Client: How does a binder hold on to a site made mostly of leucine, isoleucine and alanine side chains, with polar and charged groups around them? The target is a DUF6192 family protein from Streptomyces, and the design is a helical minibinder of 67 residues.

Target: MSEEFEKVGAVSQRRYEQIVAELRSAAGLLTQAQFTIGDRALEIEPMGPCSEPVANTAWLVEESLTRLAKDIGLPVTTVEQARWTASRWPTDRRRKFESFTVHQVLARIDDDAERFASIDNLPDGKTHWTLDDARRRSDFQAEPPVPP

Starting binder: SNPEDRLSEEEIFRAVIRFMQLLHDHPSVDPRDAAEALAAFASHLEAGRDREALRAFSAWIDREARR

Predicted structure:
């Protein structure tokens, strides 16, 4: 028997399963909060209209997001990354129990259909994404295949 | 379940924002303690004990911020 079913590290298997369920619930709250930050940041500064006169609006977008970050006491990079990630995942495509960072990494996939399908196509034998798996999937989609 | 005991999505969001602010402002907070506090909050929400969960979570946040 190659398993330590009765123990995982210092805890029983039953306690381990309880811990996993608890952390999944906690991760879901964090994912929802970060998407909410992103959605509110998008409401303040939409992606589309800011692309026209880039020189005129780039400063204003940075100022507004910097003010938001200061007012909510979080790093501006947190707000900026949340805004971009939320713009890449429509509400019905988000997966509550996958981490926000997984969404952020997979958001790098350019093609909408590939991006939305990716989060549901987990690597073989896994029930949840790891950050490394998401990075491999995103890097594969971003790099053209090497010709034979 | 008691509707008076349920938190709105906005109330949950604000509680989680306060938690994130705490961790940003107080990097000495033990990450294990933080994970346990958030997990307890999440578990109580799933059980429908929303106001009790918020009270306990807020109290923990306030205690850590006073360190």
């Amino acid at each position: 028997m190659s398993e330590e079913f009765e123990k995982v590290g210092a805890v029983s298997q039953r306690r381990y399963e309880q811990i996993v369920a608890e952390l999944r619930s906690a991760a879901g709250l964090l994912t929802q909060a970060q998407f909410t930050i992103g959605d509110r940041a998008l409401e303040i500064e939409p992606m589309g209209p800011c692309s026209e006169p880039v020189a005129n609006t780039a400063w204003l977008v940075e100022e507004s997001l910097t003010r938001l970050a200061k007012d909510i006491g979080l790093p501006v990079t947190t707000v900026e990354q949340a805004r971009w990630t939320a713009s890449r995942w429509p509400t019905d495509r988000r997966r509550k129990f996958e981490s926000f960072t997984v969404h952020q990494v997979l958001a790098r996939i350019d093609d909408d259909a590939e991006r939305f399908a990716s989060i549901d196509n987990l690597p073989d034998g896994k029930t949840h994404w790891t950050l490394d798996d998401a990075r491999r999937r995103s890097d594969f989609q971003a790099e053209p295949p090497v010709p034979p | 379940s008691n509707p008076e005991d349920r938190l709105s999505e906005e109330e949950i969001f604000r509680a989680v924002i306060r938690f994130m602010q705490l961790l940003h402002d107080h990097p000495s907070v033990d990450p294990r303690d933080a994970a346990e506090a958030l997990a307890a909050f999440a578990s109580h929400l799933e059980a429908g004990r929303d106001r009790e969960a918020l009270r306990a979570f807020s109290a923990w946040i306030d205690r850590e911020a006073r360190r």

Consultant: It has to cover the nonpolar surface without stranding those polar groups away from water or a partner. Its first two helices lie against the site. Nothing here is measured: structures and binding effects alike are predictions. Each candidate is built on the best design so far, the template, and compared with it.

Client: What is your verdict on F13L: a help, a hindrance, or neither?

Consultant: A predicted hindrance. Phe13, in the binder's first helix, rests against target Ala33, Thr36 and Ile37. Leucine reaches only Ala33, and among other shifts, binder Glu10 loses its salt bridge to target Arg40. The broad ring probably covers this patch better.

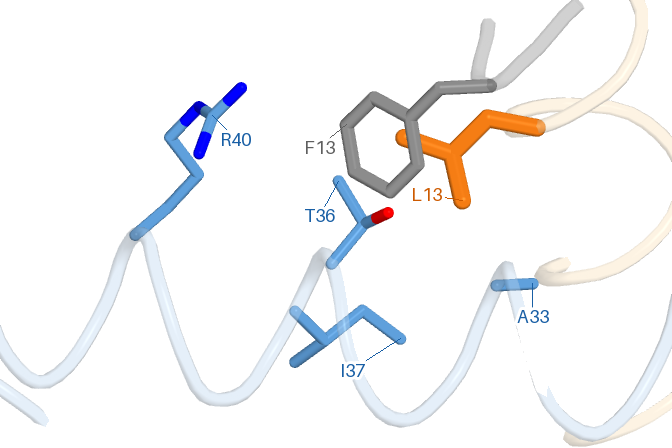
F13L, with the old side chain gray, the new one orange, and target Ala33, Thr36, Ile37 and Arg40 blue. These views use one predicted model apiece and draw its polar contacts as dashes; the text counts only contacts that most of the models share.

Client: V16Y+Q21W: good idea or bad?

Consultant: Bad; predicted binding drops sharply. In the template, Val16 meets target Ala33, and Gln21 hydrogen-bonds to the backbone of target Ile72. The candidate has no reliable bound arrangement. The large rings may crowd the interface, but neither can be blamed alone.

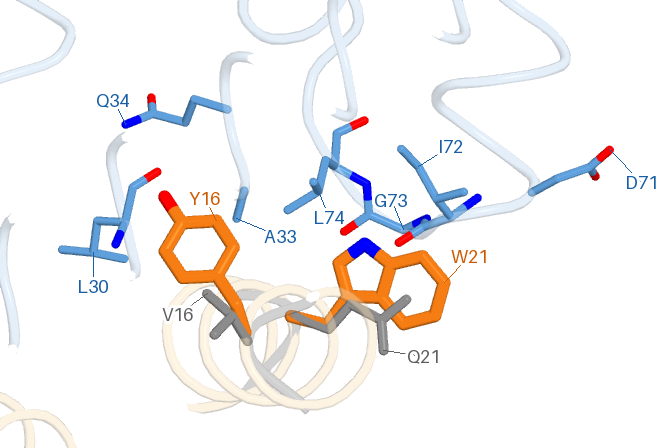
V16Y+Q21W laid onto the template's pose, near target Ala33, Ile72 and their neighbours.

Client: Is I12M favourable?

Consultant: No, strongly unfavourable in the prediction. Binder Ile12 only grazes target Leu29, yet with methionine the complex becomes uncertain. So small a contact doesn't explain the loss.

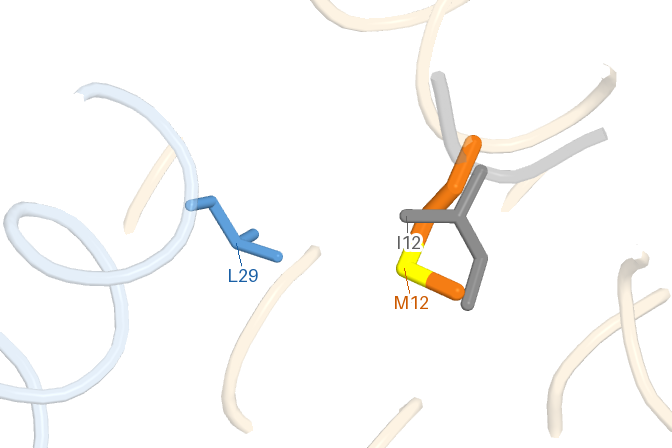
I12M beside target Leu29.

Client: Does D5N+E10D help or hinder?

Consultant: It is expected to hinder. Binder position 5, in a loop, has no lasting target contact either way. At position 10, aspartate keeps the charge but loses the bridge to target Arg40, plausibly because it is one carbon shorter. The two effects aren't separated.

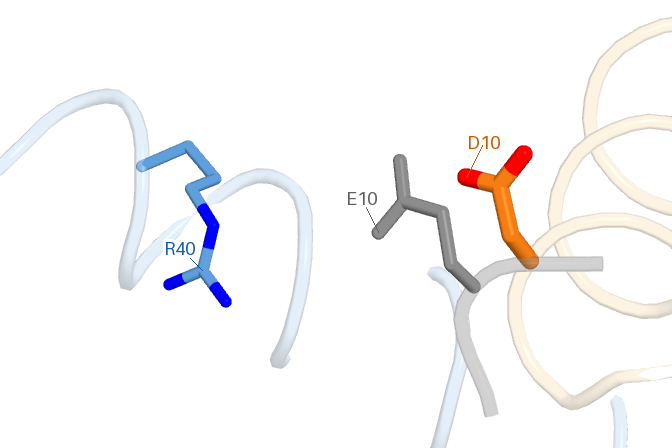
E10D beside target Arg40.

Client: Is E10Y a good idea?

Consultant: A bad one; modelled affinity falls steeply. Tyrosine removes the charge that pairs with target Arg40, and the binder can no longer be placed with confidence. The ring's bulk may add to the cost.

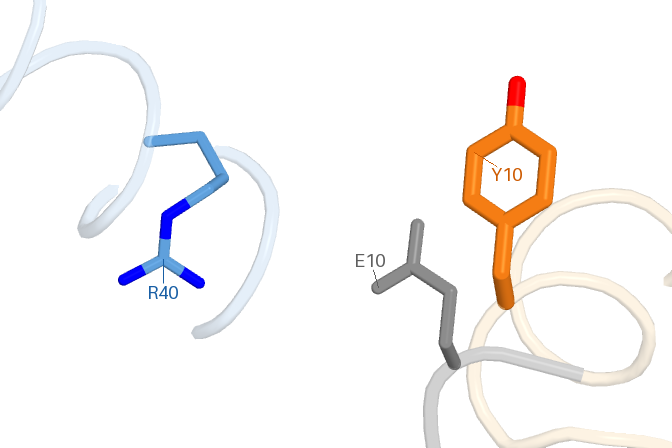
E10Y beside target Arg40.

Client: Would you call E10K+A39N favourable?

Consultant: No, it is computed to be very unfavourable, with no dependable docking. Lysine would put a positive charge opposite target Arg40, while asparagine enlarges a second-helix alanine that sits against target Glu22. Either or both could be responsible.

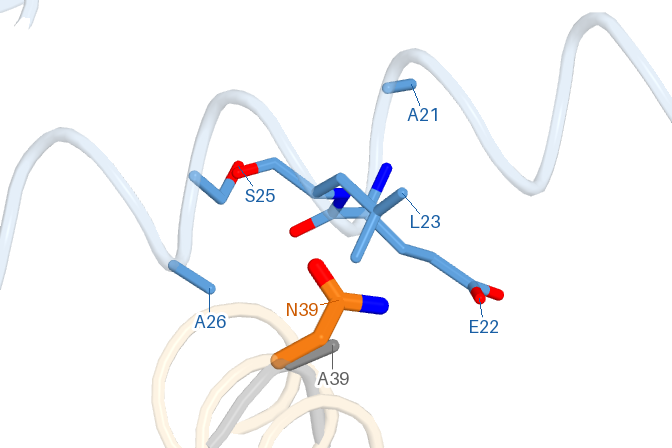
A39N laid onto the template's pose, near target Glu22, Ser25 and Ala26.

Client: Your verdict on E36R?

Consultant: A predicted help, so this becomes the template. Neither residue at this second-helix position holds a target contact, so the interface doesn't explain the gain. A changed charge balance is one possibility.

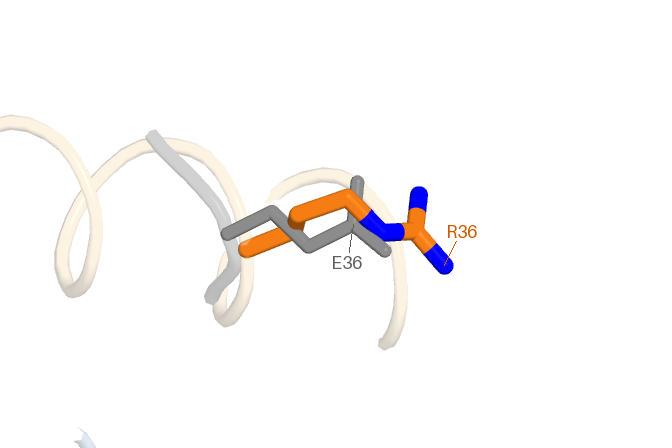
E36R, with no target residue close enough to draw.

Client: D25R: good or bad for binding?

Consultant: Good; predicted affinity rises, and Arg25 joins Arg36 in the template. Asp25, in the binder's first helix, has no steady partner on the target, whereas arginine brushes target Gly73. That touch seems too light to be the whole explanation.

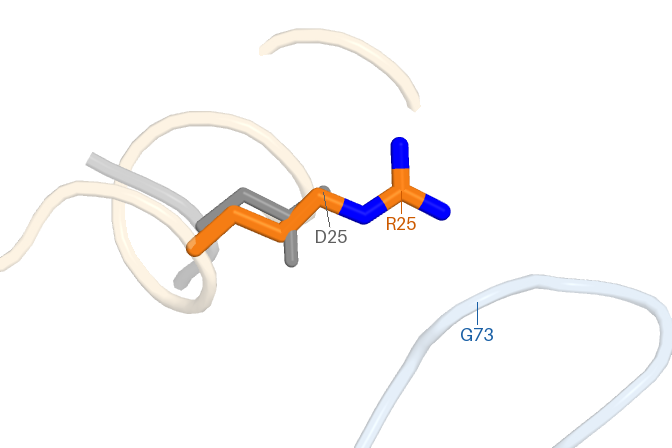
D25R beside target Gly73.

Client: Is F19Y a favourable replacement?

Consultant: Neutral, by the prediction, so the template keeps Phe19. Both rings lie against target Leu30, and the added hydroxyl appears to be tolerated without contributing.

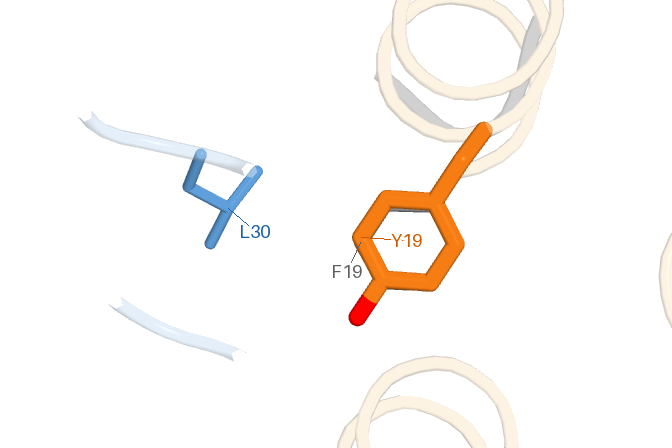
F19Y beside target Leu30.

Client: Is A39R a help or a hindrance?

Consultant: A large predicted hindrance. Binder Ala39 lightly touches target Glu22 and Ala26, while arginine lies against target Leu23 instead. It forms no salt bridge with Glu22, and the space probably suits a small residue.

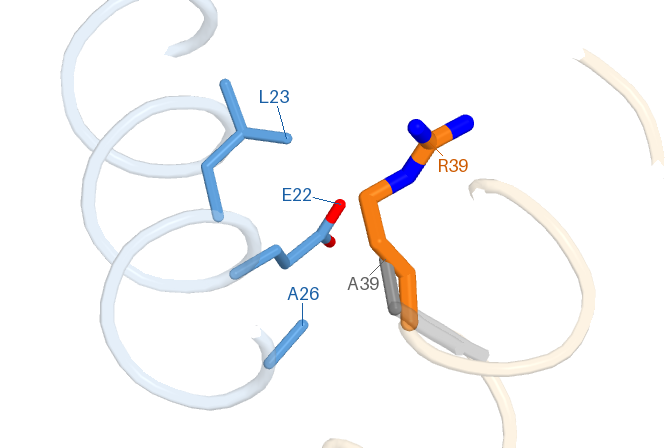
A39R among target Glu22, Leu23 and Ala26.

Client: Good idea or bad, F13D?

Consultant: Bad; computed binding drops. The template's ring spans target Ala33, Thr36, Ile37 and Arg40. Aspartate hydrogen-bonds to target Gln32 and Thr36 but packs only against Thr36, and binder Glu10 loses its bridge. The new bonds apparently cannot repay the lost nonpolar cover.

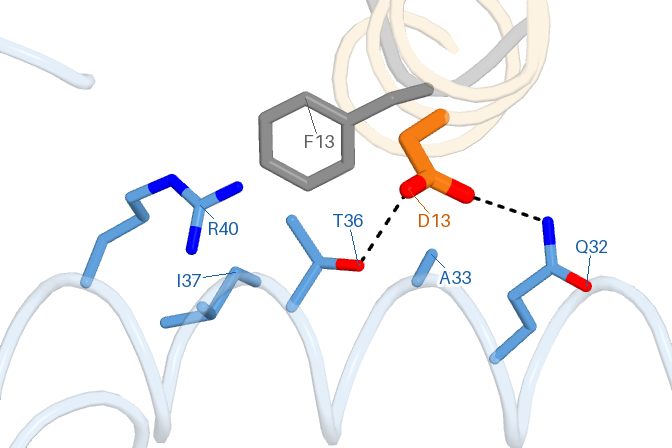
F13D with target Gln32, Ala33, Thr36, Ile37 and Arg40.

Client: Could L45P be favourable?

Consultant: No, it is modelled as highly unfavourable. Binder Leu45 leans on target Leu29, and proline gives up that contact. Lacking a backbone amide hydrogen, proline may also distort the second helix.

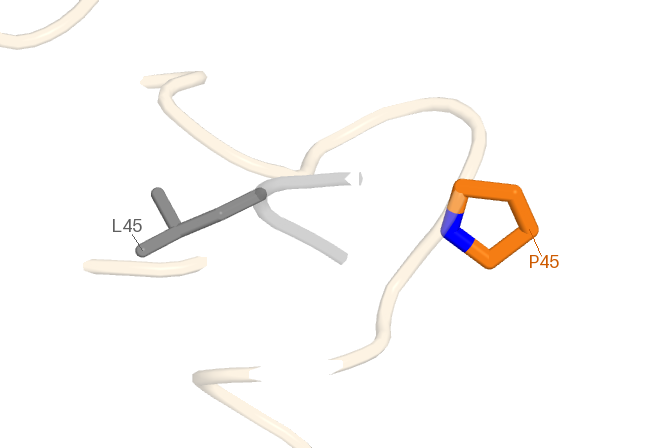
L45P, with the old binder laid onto the new pose and no target residue near enough to draw.

Client: What is the verdict on M20W?

Consultant: A major hindrance to predicted binding. Met20, in the binder's first helix, fits against target Ile37 and Leu74. Tryptophan keeps Leu74 but trades Ile37 for target Leu30 and Gln34. A flexible chain probably fits here better than a rigid double ring.

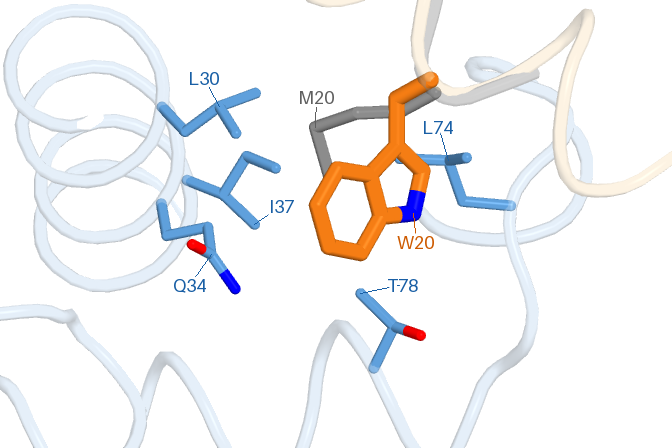
M20W among target Leu30, Gln34, Ile37 and Leu74.

Client: Is R25V+A42S a good idea?

Consultant: A bad one; expected affinity falls. Valine loses the light touch on target Gly73. Binder Ala42 nestles against target Ser25 and Leu29; serine keeps Leu29, meets target Ala26 and hydrogen-bonds to Ser25. Burying a hydroxyl can cost more than its bond returns, but losing binder Arg25 could equally explain the result.

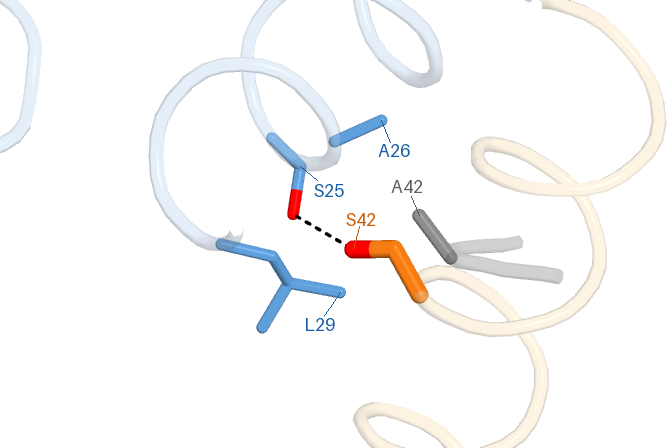
A42S with target Ser25, Ala26 and Leu29.

Client: Is E10L favourable for binding?

Consultant: No, the prediction is unfavourable. Leucine cannot pair with target Arg40 and finds no other lasting contact. Taken with the other replacements here, that suggests a need for both negative charge and reach.

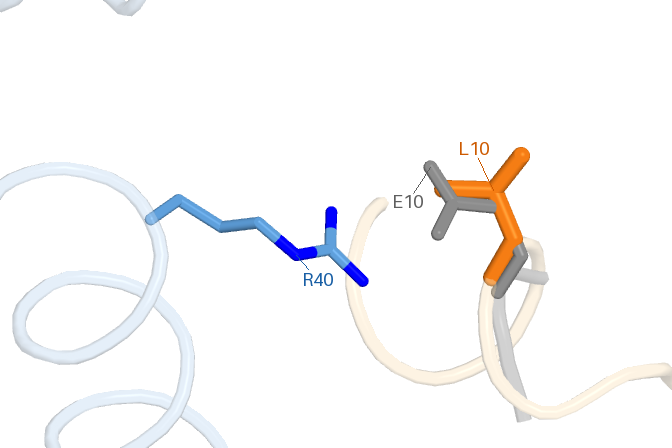
E10L beside target Arg40.

Client: F41V: help, hindrance, or neither?

Consultant: A severe hindrance, as modelled. Phe41, in the binder's second helix, presses on target Leu29, which valine scarcely reaches. The smaller side chain likely leaves a gap.

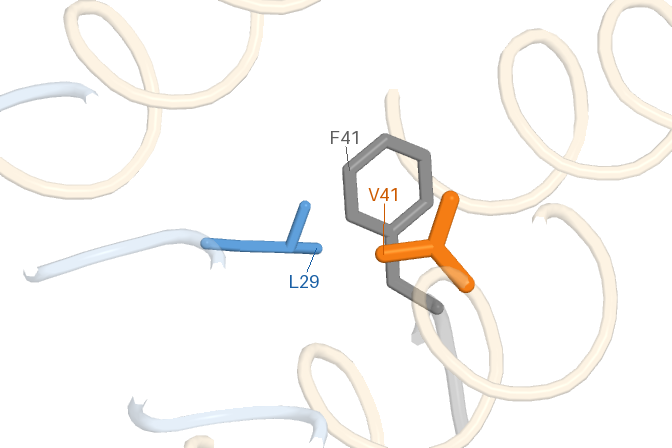
F41V beside target Leu29.

Client: And F13E, good or bad?

Consultant: Bad; predicted binding plunges. Glutamate touches and hydrogen-bonds to target Thr36, but the ring's other contacts go, as does binder Glu10's bridge. Charge again seems ill suited to this patch, though the contacts don't clearly explain why glutamate fares worse than aspartate.

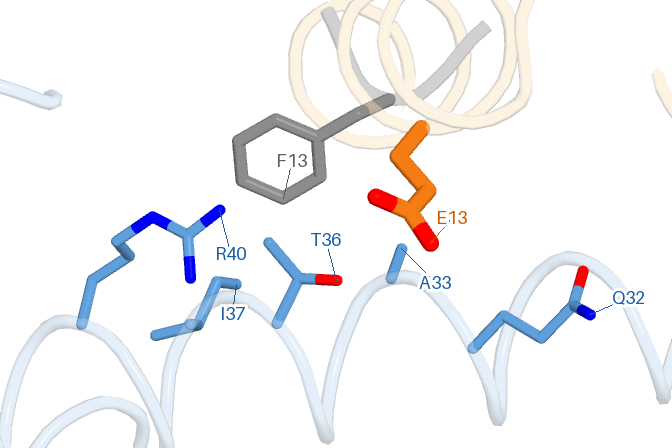
F13E with target Gln32, Ala33, Thr36, Ile37 and Arg40.

Client: Is I17L+A53G favourable?

Consultant: Yes, it is predicted to be favourable, and both replacements enter the template. Binder Ile17 contacts target Ile37, whereas leucine meets target Leu74, which binder His24 now also reaches. Position 53, in the binder's third helix, has no steady target contact before or after. Closer packing around the target's loop may be the reason, but neither replacement is tested alone.

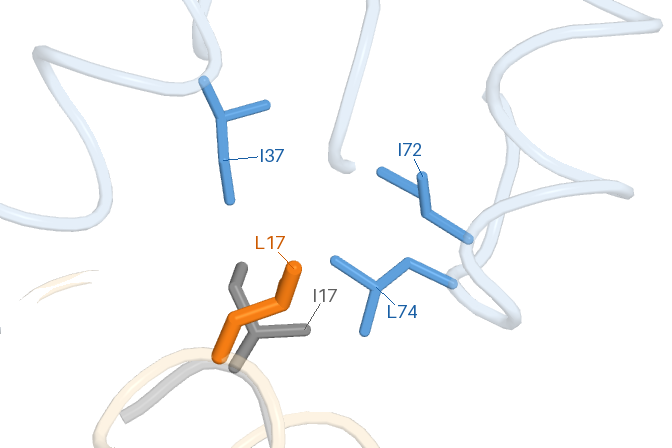
I17L with target Ile37, Ile72 and Leu74.

Client: Which design ranks highest overall?

Consultant: The one carrying I17L+D25R+E36R+A53G. Its predicted binding is far better than the starting binder's, and its interface is modelled with confidence.

Final binder: SNPEDRLSEEEIFRAVLRFMQLLHRHPSVDPRDAARALAAFASHLEAGRDREGLRAFSAWIDREARR

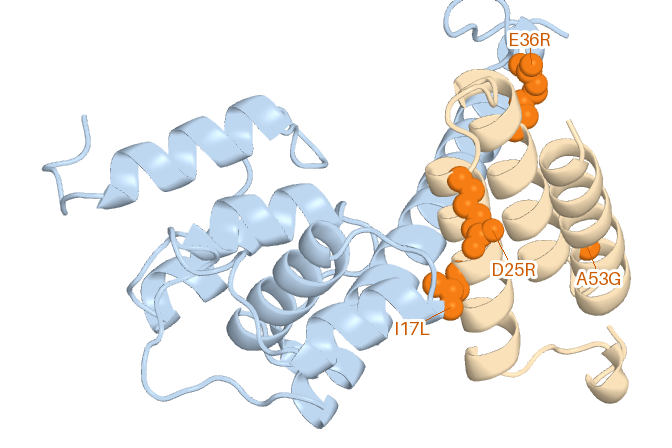
The whole final complex, with the target pale blue, the binder pale orange, and side chains that differ from the start as orange spheres.

Client: So what does this target want from a binder?

Consultant: The predictions favour a closely fitted nonpolar face. On the binder's first helix, that means an aromatic Phe13 over target Ala33, Thr36 and Ile37, a flexible Met20 against target Ile37 and Leu74, and phenylalanine or tyrosine at 19 against target Leu30. On the second, large hydrophobic Phe41 and Leu45 join Leu38 around target Leu29. The best design also keeps compact Val16, Ala39 and Ala42, and sets Leu17 and His24 against target Leu74.

At the edges, they favour binder Glu10 pairing with target Arg40, and retain binder Gln21's bond to the backbone of target Ile72. Arginines at binder positions 25 and 36 are preferred too, for unclear reasons.

They disfavour shrinking the rings at 13 and 41, putting an acid at 13, adding bulk at 20 or 39, placing proline at 45, and replacing Glu10. At position 13, new hydrogen bonds are not predicted to make up for lost packing.